# Designing an antibody against a MazG domain

The target is the putative catalytic core domain-containing protein of the MazG NTP pyrophosphohydrolase type, from the Parcubacteria group.

Target sequence: MTLEEFQKFIDEQDAFFRSLGKSASERERVLARTVKLSEELGELCDEVLASQGFQRAGKMETRDQNGLGDEFADVAIVTFLLAKSMNVDIMAALDRKVKKIKEKHNKQLESGSVA

Starting Fv, with heavy chain (HC) and light chain (LC) each numbered sequentially: VH: EVQLVESGGGLVQPGGSLRLSCATSGYIESIHSIHWVRQAPGKGLEWVASIKVESDSTNYNQRFKGRFTISLDKSKRTAYLQMNSLRAEDTAVYYCASEAFFALNYWGQGTLVTVSS VL: DIQMTQSPSSLSASVGDRVTITCRASQSLRGFIRIRLHWYQQKPGKAPKVLISYVNRLQSGVPSRFSGSGSGTDFTLTISSLQPEDFATYYCQHYFARLATFGQGTKVEIK

The two are predicted to dock like this:
Amino acid sequence: MTLEEFQKFIDEQDAFFRSLGKSASERERVLARTVKLSEELGELCDEVLASQGFQRAGKMETRDQNGLGDEFADVAIVTFLLAKSMNVDIMAALDRKVKKIKEKHNKQLESGSVA
Amino acid sequence: EVQLVESGGGLVQPGGSLRLSCATSGYIESIHSIHWVRQAPGKGLEWVASIKVESDSTNYNQRFKGRFTISLDKSKRTAYLQMNSLRAEDTAVYYCASEAFFALNYWGQGTLVTVSS
Amino acid sequence: DIQMTQSPSSLSASVGDRVTITCRASQSLRGFIRIRLHWYQQKPGKAPKVLISYVNRLQSGVPSRFSGSGSGTDFTLTISSLQPEDFATYYCQHYFARLATFGQGTKVEIK
Repeated sequence: MTLEEFQKFIDEQDAFFRSLGKSASERERVLARTVKLSEELGELCDEVLASQGFQRAGKMETRDQNGLGDEFADVAIVTFLLAKSMNVDIMAALDRKVKKIKEKHNKQLESGSVA
Repeated sequence: EVQLVESGGGLVQPGGSLRLSCATSGYIESIHSIHWVRQAPGKGLEWVASIKVESDSTNYNQRFKGRFTISLDKSKRTAYLQMNSLRAEDTAVYYCASEAFFALNYWGQGTLVTVSS
Repeated sequence: DIQMTQSPSSLSASVGDRVTITCRASQSLRGFIRIRLHWYQQKPGKAPKVLISYVNRLQSGVPSRFSGSGSGTDFTLTISSLQPEDFATYYCQHYFARLATFGQGTKVEIK
């Protein structure tokens, strides 16, 4: 799956939830997605703690306990949904941030590696 | 505010099947997940299963492995618990509850399932 | 598996008494920011309701005579002055890695 395909999924998912809650305000939607992101992050942290032996997770051997990957995916999906409801072009923001980081690293390497 | 109403309980013979419904009202994106919790007569609360609203990701108490299936129809705002191969010990009041912030904040009134010959 | 064991299983108390219910986890409880240990009240014929979340946070509308405390394996629900409407069964519940685990319950009766 490409990032473009992922963004298309996010757009479709956002539209679907909007069709289910037509009376909800944008403020309510932003609040709900903010809360959900915090909860998904907590679930990811639980899985990390379990995977590192800090706390046993019990016998959660179901088809939907697909391990750590699903929790990372849930955090990503909700992050993109929240960005959409905040009118943030998250793909553009990621592109700008990645370019900025690469430019700083290239300058550091150029300063250190020129002999 | 979230309200939940269970339905579909009743009398069923051992080995039979039954599908419970949990109709939700209010804003569905404010619910992180929907849970089923049961209570046998005179006994305590026992968690059965959950489903995440956004992802449809499910999780089950291993005691019910393979016999119970939770599902969610978001357009109908209704969660379901499909119970198969029912046993006398499955006799209980079945509650649905909505979860936010890792707590079961809103509960339905429950629906009674009686499994007897 | 994390198991939650409540004590006592039942108790009889008079109006005005201080009541203490304990919940013991089979291993030390951890959380990302807060321990997800909650207390529920259930009256006969009714659905449970949340009284206290995250060990010690009173839910809206819950009287201040209810309090929670604890850490590690040992957690406590206290009713400082028991009232007639407090006769109910109380459950602790822990939530970790999408598992919800209830204690077996503590029944509080008038005597």

Every structure and binding effect here is a computer prediction, not a measurement.

## The CDR3 loops and their neighbours

Design 1. What do HC V53->I, HC F101->L and LC L99->R do? HC V53 grazes target F17, HC F101 rests on target V35, and LC L99 skims the target loop at A57, G58 and M60.

Prediction: The trio is predicted to improve binding and becomes the current lead. HC I53 and L101 keep the old contacts, including a backbone hydrogen bond from position 101 to target E39, while LC R99 finds no steady partner. The contacts do not explain the gain.

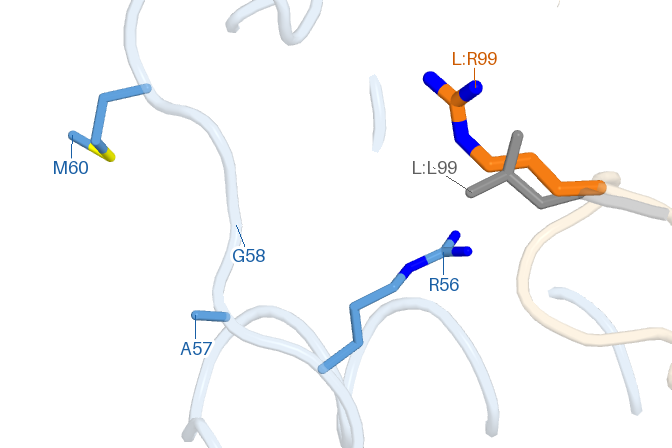
LC L99->R near target R56, A57, G58 and M60, with the old side chain gray, the new one orange and target residues blue. Here and below, any dashes link polar atoms that lie close in one sampled model; the text goes by what most predictions agree on, which may be fewer bonds.

Design 2. How does the current lead respond to LC F32->M and LC A97->H? LC F32 lies against target L41, G42 and C45, and the backbone of LC A97 hydrogen-bonds to target D46.

Prediction: These substitutions are predicted to impair binding. LC M32 touches target C45 and L49, and LC H97 trades the D46 bond for one to target E47. The new contacts may not repay the loss of the ring and the backbone bond.

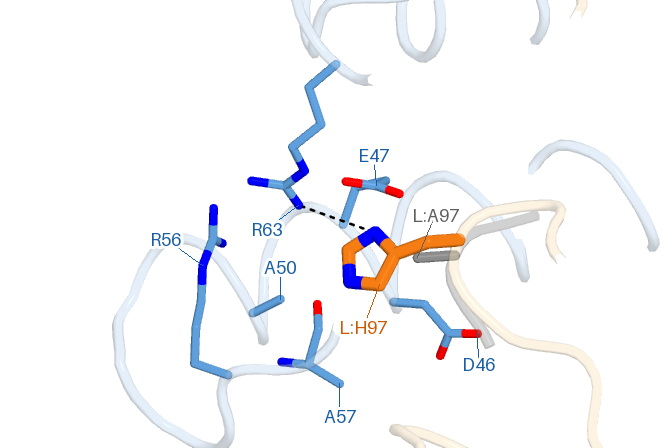
LC A97->H beside target D46, E47 and A50.

Design 3. What follows from HC K52->Q, HC A100->E and LC A97->V? HC K52 forms salt bridges with target E40, E43 and D74. HC A100 grazes target E39, and LC A97 bonds to target D46.

Prediction: Binding is predicted to be greatly impaired. LC V97 keeps the backbone bond, but HC Q52 manages only a hydrogen bond to target E43. Removing a positive charge and adding a negative one probably suits this acidic surface poorly.

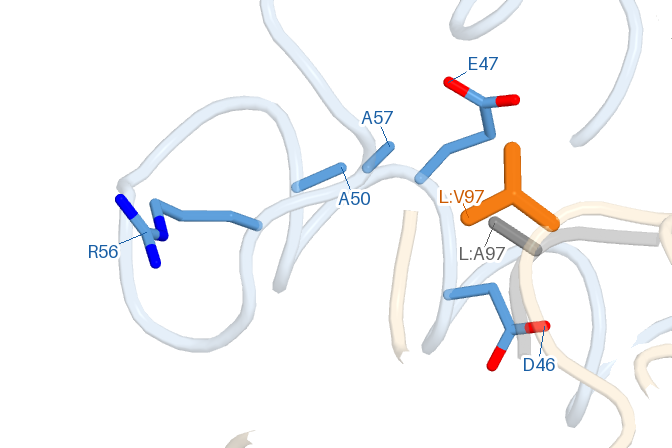
LC A97->V beside target D46, E47 and A50.

Design 4. What about HC I31->L, HC F102->E and LC R30->Q? HC F102 covers target E39, G42 and E43. HC I31 and LC R30 make backbone hydrogen bonds to target K36 and Q55, respectively.

Prediction: The set is predicted to impair binding severely. The pose shifts, HC L31 keeps its bond, LC Q30 loses contact, and HC E102 only brushes target E39. Glycine leaves room on a helix for a flat ring, so a carboxylate there, between glutamates, is a likely culprit.

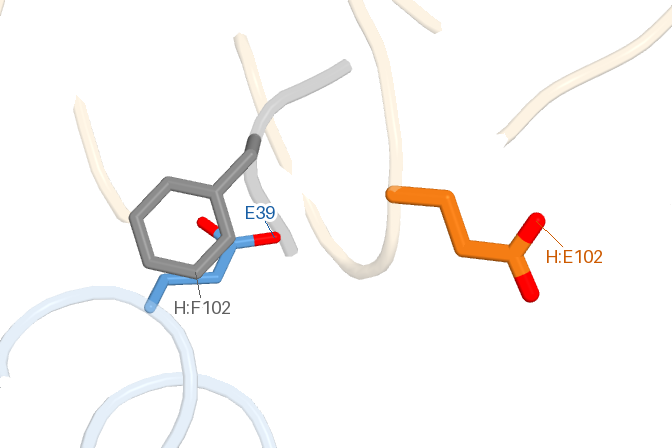
HC F102->E near target E39, with the old binder laid onto the new pose.

## The CDR1 loops

Design 5. What happens with LC Q27->E and LC R36->K? LC Q27 skims target F54, Q55 and R56. LC R36 pairs with target D46 and hydrogen-bonds to the backbone of target G42.

Prediction: Predicted binding is essentially unchanged, and the current lead stays. LC E27 gains a salt bridge to target R56 and hydrogen bonds in that loop, while LC K36 keeps D46 but loses G42. The effects may cancel, or both may be small.

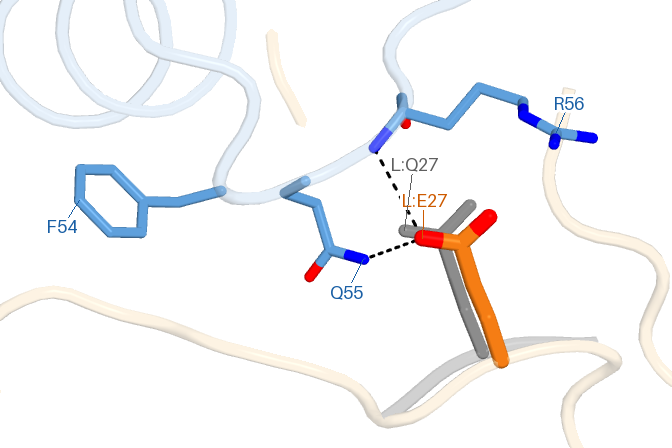
LC Q27->E beside target F54, Q55 and R56.

Design 6. How do HC Y27->D, HC S30->I and HC H32->K fare? HC Y27 lies on target G21, A24 and A32 and hydrogen-bonds to target R29. HC S30 grazes target A32, and HC H32 contacts target E39 and E43.

Prediction: They are predicted to impair binding greatly. The complex cannot be modelled with confidence, so the new contacts are unknown. Losing the tyrosine's broad surface is one possible cause.

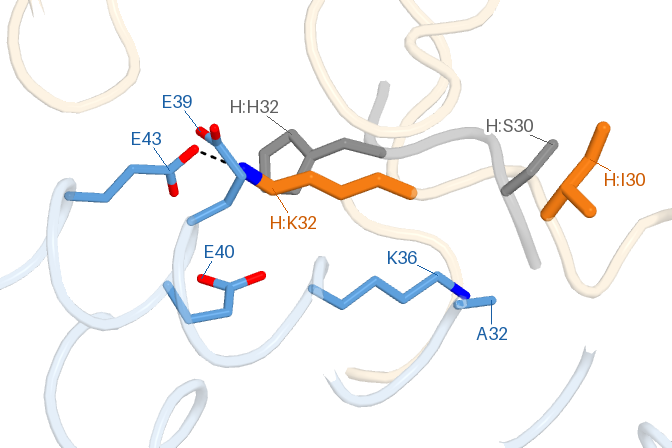
HC H32->K and HC S30->I with target A32, K36, E39, E40 and E43.

## LC CDR3 and the loops around it

Design 7. What is the effect of LC F96->D and LC A97->N? LC F96 nestles among target D46, L49, A50, Q55 and R56, next to the backbone bond from LC A97 to D46.

Prediction: The pair is predicted to impair binding. LC N97 preserves that bond, but LC D96 gives up the ring's packing and sits close to target D46. Lost burial and charge repulsion probably both contribute.

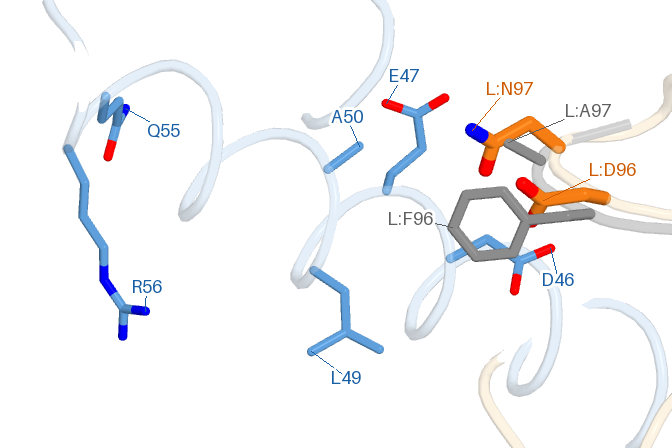
LC F96->D and LC A97->N among target D46, L49, A50, Q55 and R56.

Design 8. Where do HC L101->V, LC F32->E and LC A97->I take the design? The old residues touch target V35 and E39, the target's L41, G42 and C45 patch, and target D46, respectively.

Prediction: Binding is predicted to be impaired. In a shifted pose, HC V101 no longer reaches target V35, and LC E32 merely grazes target D46. LC I97 leans on target D46, E47 and R63 without the backbone bond. Uncovering the nonpolar patches may be the main cost.

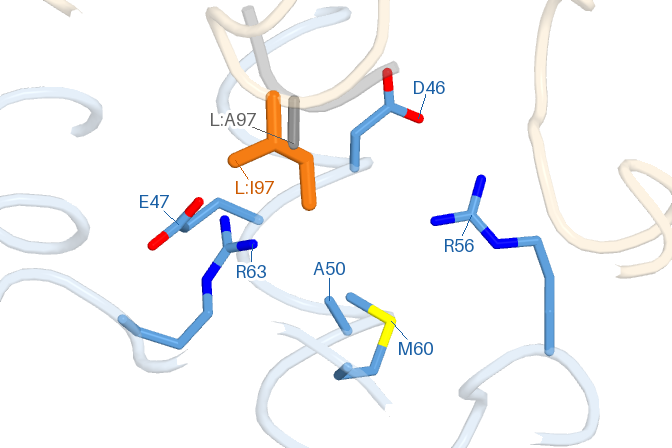
LC A97->I beside target D46, E47 and R63.

Design 9. What comes of HC E29->Q with LC F96->N? HC E29 touches target F17 and forms salt bridges with target R29 and R33. LC F96 fills the site beside target L49.

Prediction: A large impairment of binding is predicted. HC Q29 keeps F17 and gains a backbone bond to target K36, but the salt bridges vanish. LC N96 hardly reaches target D46. Weakening both ends of the interface together could explain the size of the drop.

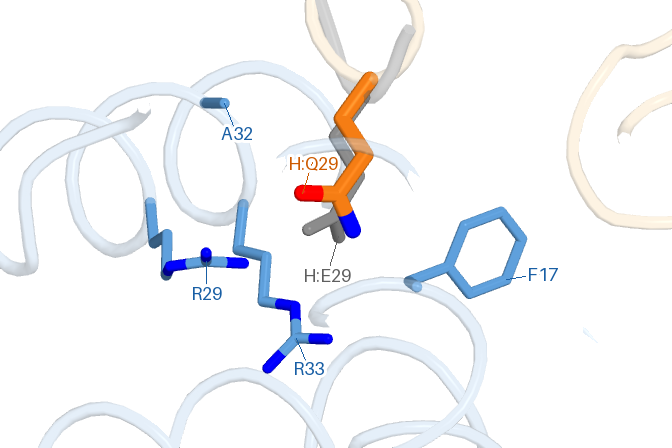
HC E29->Q near target F17, R29 and R33.

Design 10. What do LC L29->A and LC Y95->F bring? The old side chains only brush target Q55 and E43, respectively.

Prediction: These substitutions are predicted to impair binding sharply. Neither new residue holds a target contact, the pose moves, and HC L101 loses its bond to target E39. Such faint original contacts do not explain the result, though altered loop shape might.

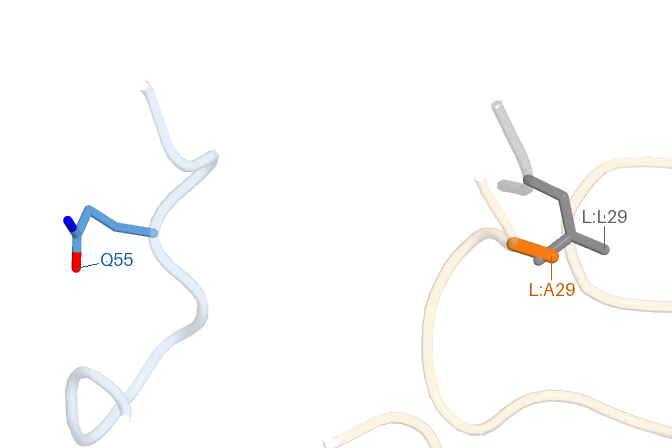
LC L29->A near target Q55.

Design 11. How does HC E29->Q fare alongside HC L101->Y? HC E29 pairs with target R29 and R33, while HC L101 rests on target V35.

Prediction: This combination is predicted to impair binding. HC Y101 leaves V35 for target S38 and E39, hydrogen-bonding to both. As in design 9, HC Q29 lacks the salt bridges and HC Y27 loses its bond to target R29, which suggests that the negative charge matters.

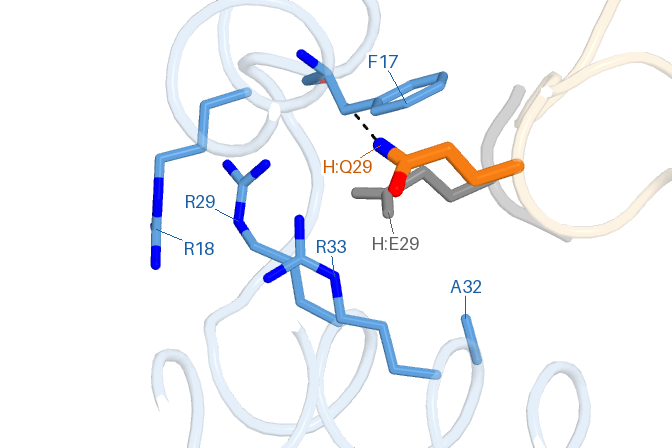
HC E29->Q with target F17, R18, R29 and R33.

## HC CDR2 and the CDR3 loops

Design 12. What results from HC E54->L and LC Q27->R? HC E54 touches target F17 and lies near target E40. LC Q27 skims target F54, Q55 and R56.

Prediction: The pair is predicted to improve binding and is carried forward as the current lead. HC L54 settles against target E40, D74 and V78, whereas LC R27 only grazes target Q55. The leucine is the likelier contributor, since it replaces a repulsion between acids with nonpolar packing.

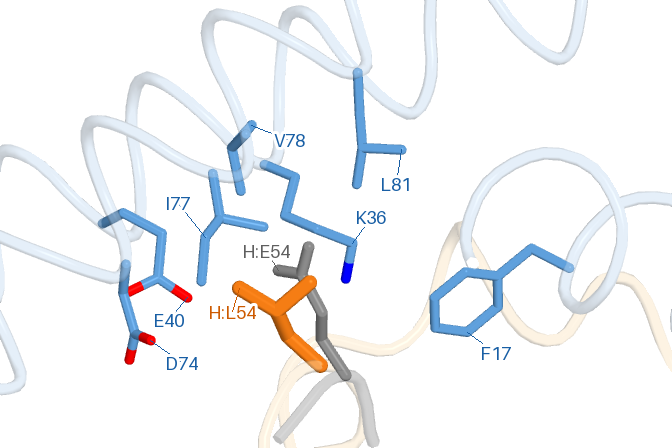
HC E54->L among target F17, K36, E40, D74 and V78.

Design 13. What about HC A100->R, HC L101->H and LC L29->Q? HC A100 grazes target E39, HC L101 contacts target V35 and E39, and LC L29 has no steady partner.

Prediction: No clear change in binding is predicted, so the current lead is kept. HC H101 reproduces the leucine's contacts, HC R100 forms no salt bridge, and LC Q29 touches target Q55. A positive charge that is merely near an acid may add little.

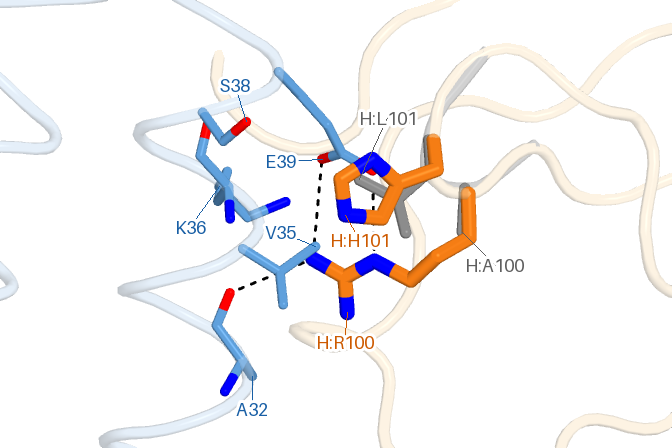
HC L101->H and HC A100->R beside target V35, S38 and E39.

Design 14. What happens with HC Y27->T, HC L101->Y, LC R36->K and LC R98->Y? HC Y27 spans target G21, A24, R29 and A32, and HC L101 sits on target V35. LC R36 holds target G42 and D46, and LC R98 lies against target E43.

Prediction: Together they are predicted to impair binding greatly. The pose shifts and HC T27 loses contact. HC Y101 stays on V35, LC K36 switches to target E43, and LC Y98 hydrogen-bonds to target E40 and E71. These bonds apparently cannot offset the losses, which include the bonds from HC H32 to target E39 and E43.

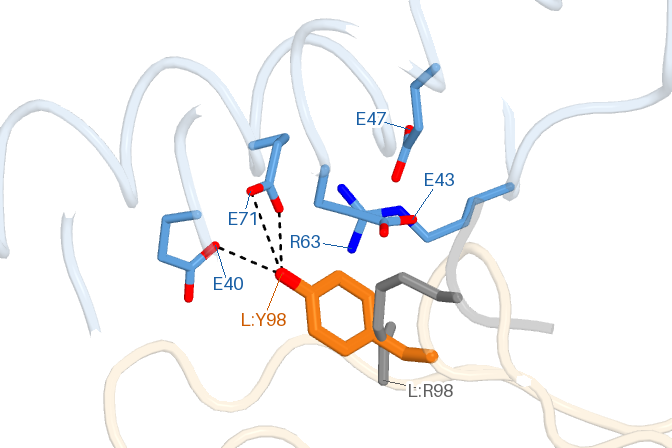
LC R98->Y near target E40, E43 and E71.

Design 15. What do HC A100->K, LC R27->Q, LC Y95->N and LC A100->Y do? The first three old residues graze target E39, Q55 and E43, respectively, and LC A100 has no steady contact.

Prediction: All four pass into the current lead, because the set is predicted to improve binding. HC K100 rests on target V35, and the restored LC Q27 lies against target R56 and bonds to its backbone. LC N95 and Y100 hold no target contact. The added packing may help, but no substitution can be credited alone.

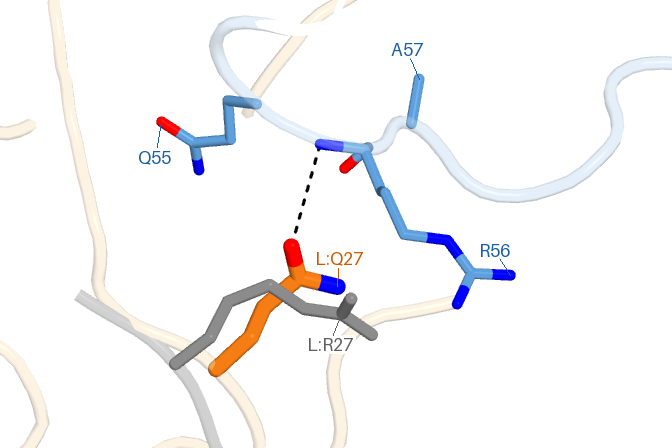
LC R27->Q beside target Q55, R56 and A57.

## HC CDR1 and LC CDR3

Design 16. How do HC Y27->W, HC E29->D, LC H94->F and LC F96->Q fare? HC Y27 hydrogen-bonds to target R29, and HC E29 pairs with target R29 and R33. LC H94 grazes target Q55, and LC F96 touches target D46, L49, Q55 and A57.

Prediction: The set is predicted to impair binding. HC W27 still packs broadly but lacks the hydrogen bond, and the shorter HC D29 loses R33. LC F94 reaches A57, while LC Q96 retains only D46. Even substitutions that keep aromatic character or charge seem to miss the required geometry.

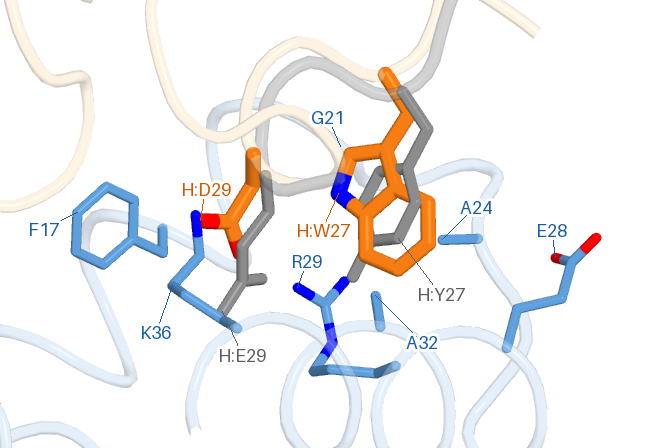
HC Y27->W and HC E29->D near target F17, A24, E28, R29 and A32.

Design 17. What follows from HC Y27->I, LC F96->L and LC A97->Y? HC Y27 spans target G21, A24, R29 and A32. LC F96 stretches from target D46 to A57, and LC A97 bonds to D46.

Prediction: Here binding is predicted to be impaired. HC I27 touches only target A24 and E28, and LC L96 only target D46. LC Y97 rests on target D46 and A50 without the backbone bond. Hydrophobicity alone probably cannot replace the reach of the original rings.

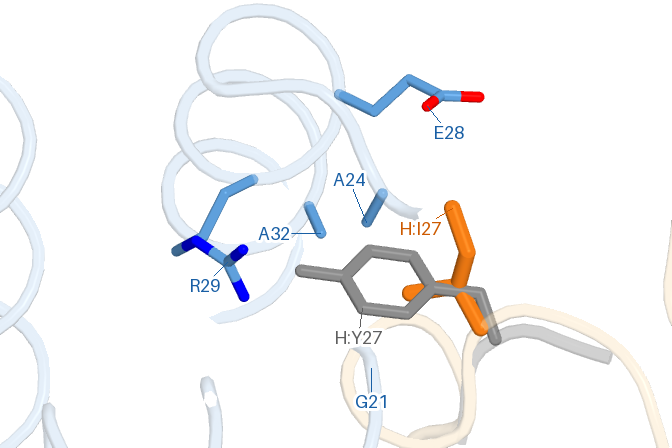
HC Y27->I near target G21, A24, E28, R29 and A32.

## What the target wants

Design 15 is the best overall, with a confidently modelled interface and predicted binding far better than at the start. It carries HC V53->I, E54->L, A100->K and F101->L, plus LC Y95->N, L99->R and A100->Y.

Final sequence: VH: EVQLVESGGGLVQPGGSLRLSCATSGYIESIHSIHWVRQAPGKGLEWVASIKILSDSTNYNQRFKGRFTISLDKSKRTAYLQMNSLRAEDTAVYYCASEKLFALNYWGQGTLVTVSS VL: DIQMTQSPSSLSASVGDRVTITCRASQSLRGFIRIRLHWYQQKPGKAPKVLISYVNRLQSGVPSRFSGSGSGTDFTLTISSLQPEDFATYYCQHNFARRYTFGQGTKVEIK

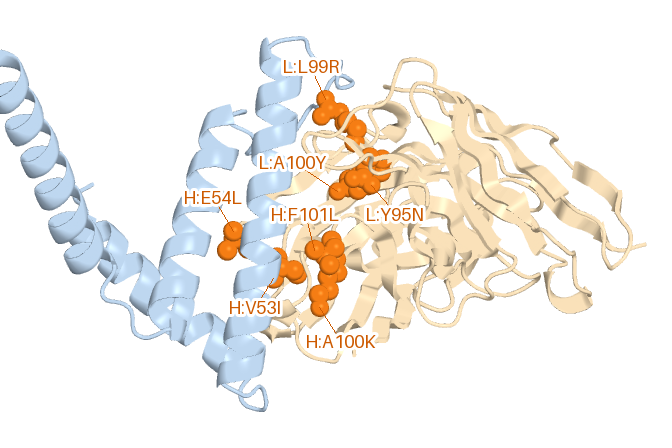
The final complex, with the target pale blue, the binder pale orange and side chains that differ from the start as orange spheres.

Substitutions always came in groups, so preferences at single positions are inferences.

The predictions favor charges matched to each patch: HC K52 against target E40, E43 and D74, a positive residue at LC 36 against target D46, and HC E29 against target R29 and R33. At HC 54, they favor leucine reaching target V78 over glutamate beside target E40.

They also favor keeping the aromatic side chains: HC Y27 across target G21, A24, R29 and A32, HC F102 over target G42, LC F32 on target C45, and LC F96 between target L49 and the Q55 loop. HC 101 appears more tolerant, with leucine or histidine covering target V35 and bonding through the backbone to target E39. Alanine at LC 97 keeps its backbone bond to target D46, and no design with a larger residue there does as well.

The modelled designs argue against adding acids near target E39, E43 or D46, neutralizing HC E29 or K52, and giving up ring packing for smaller or polar side chains.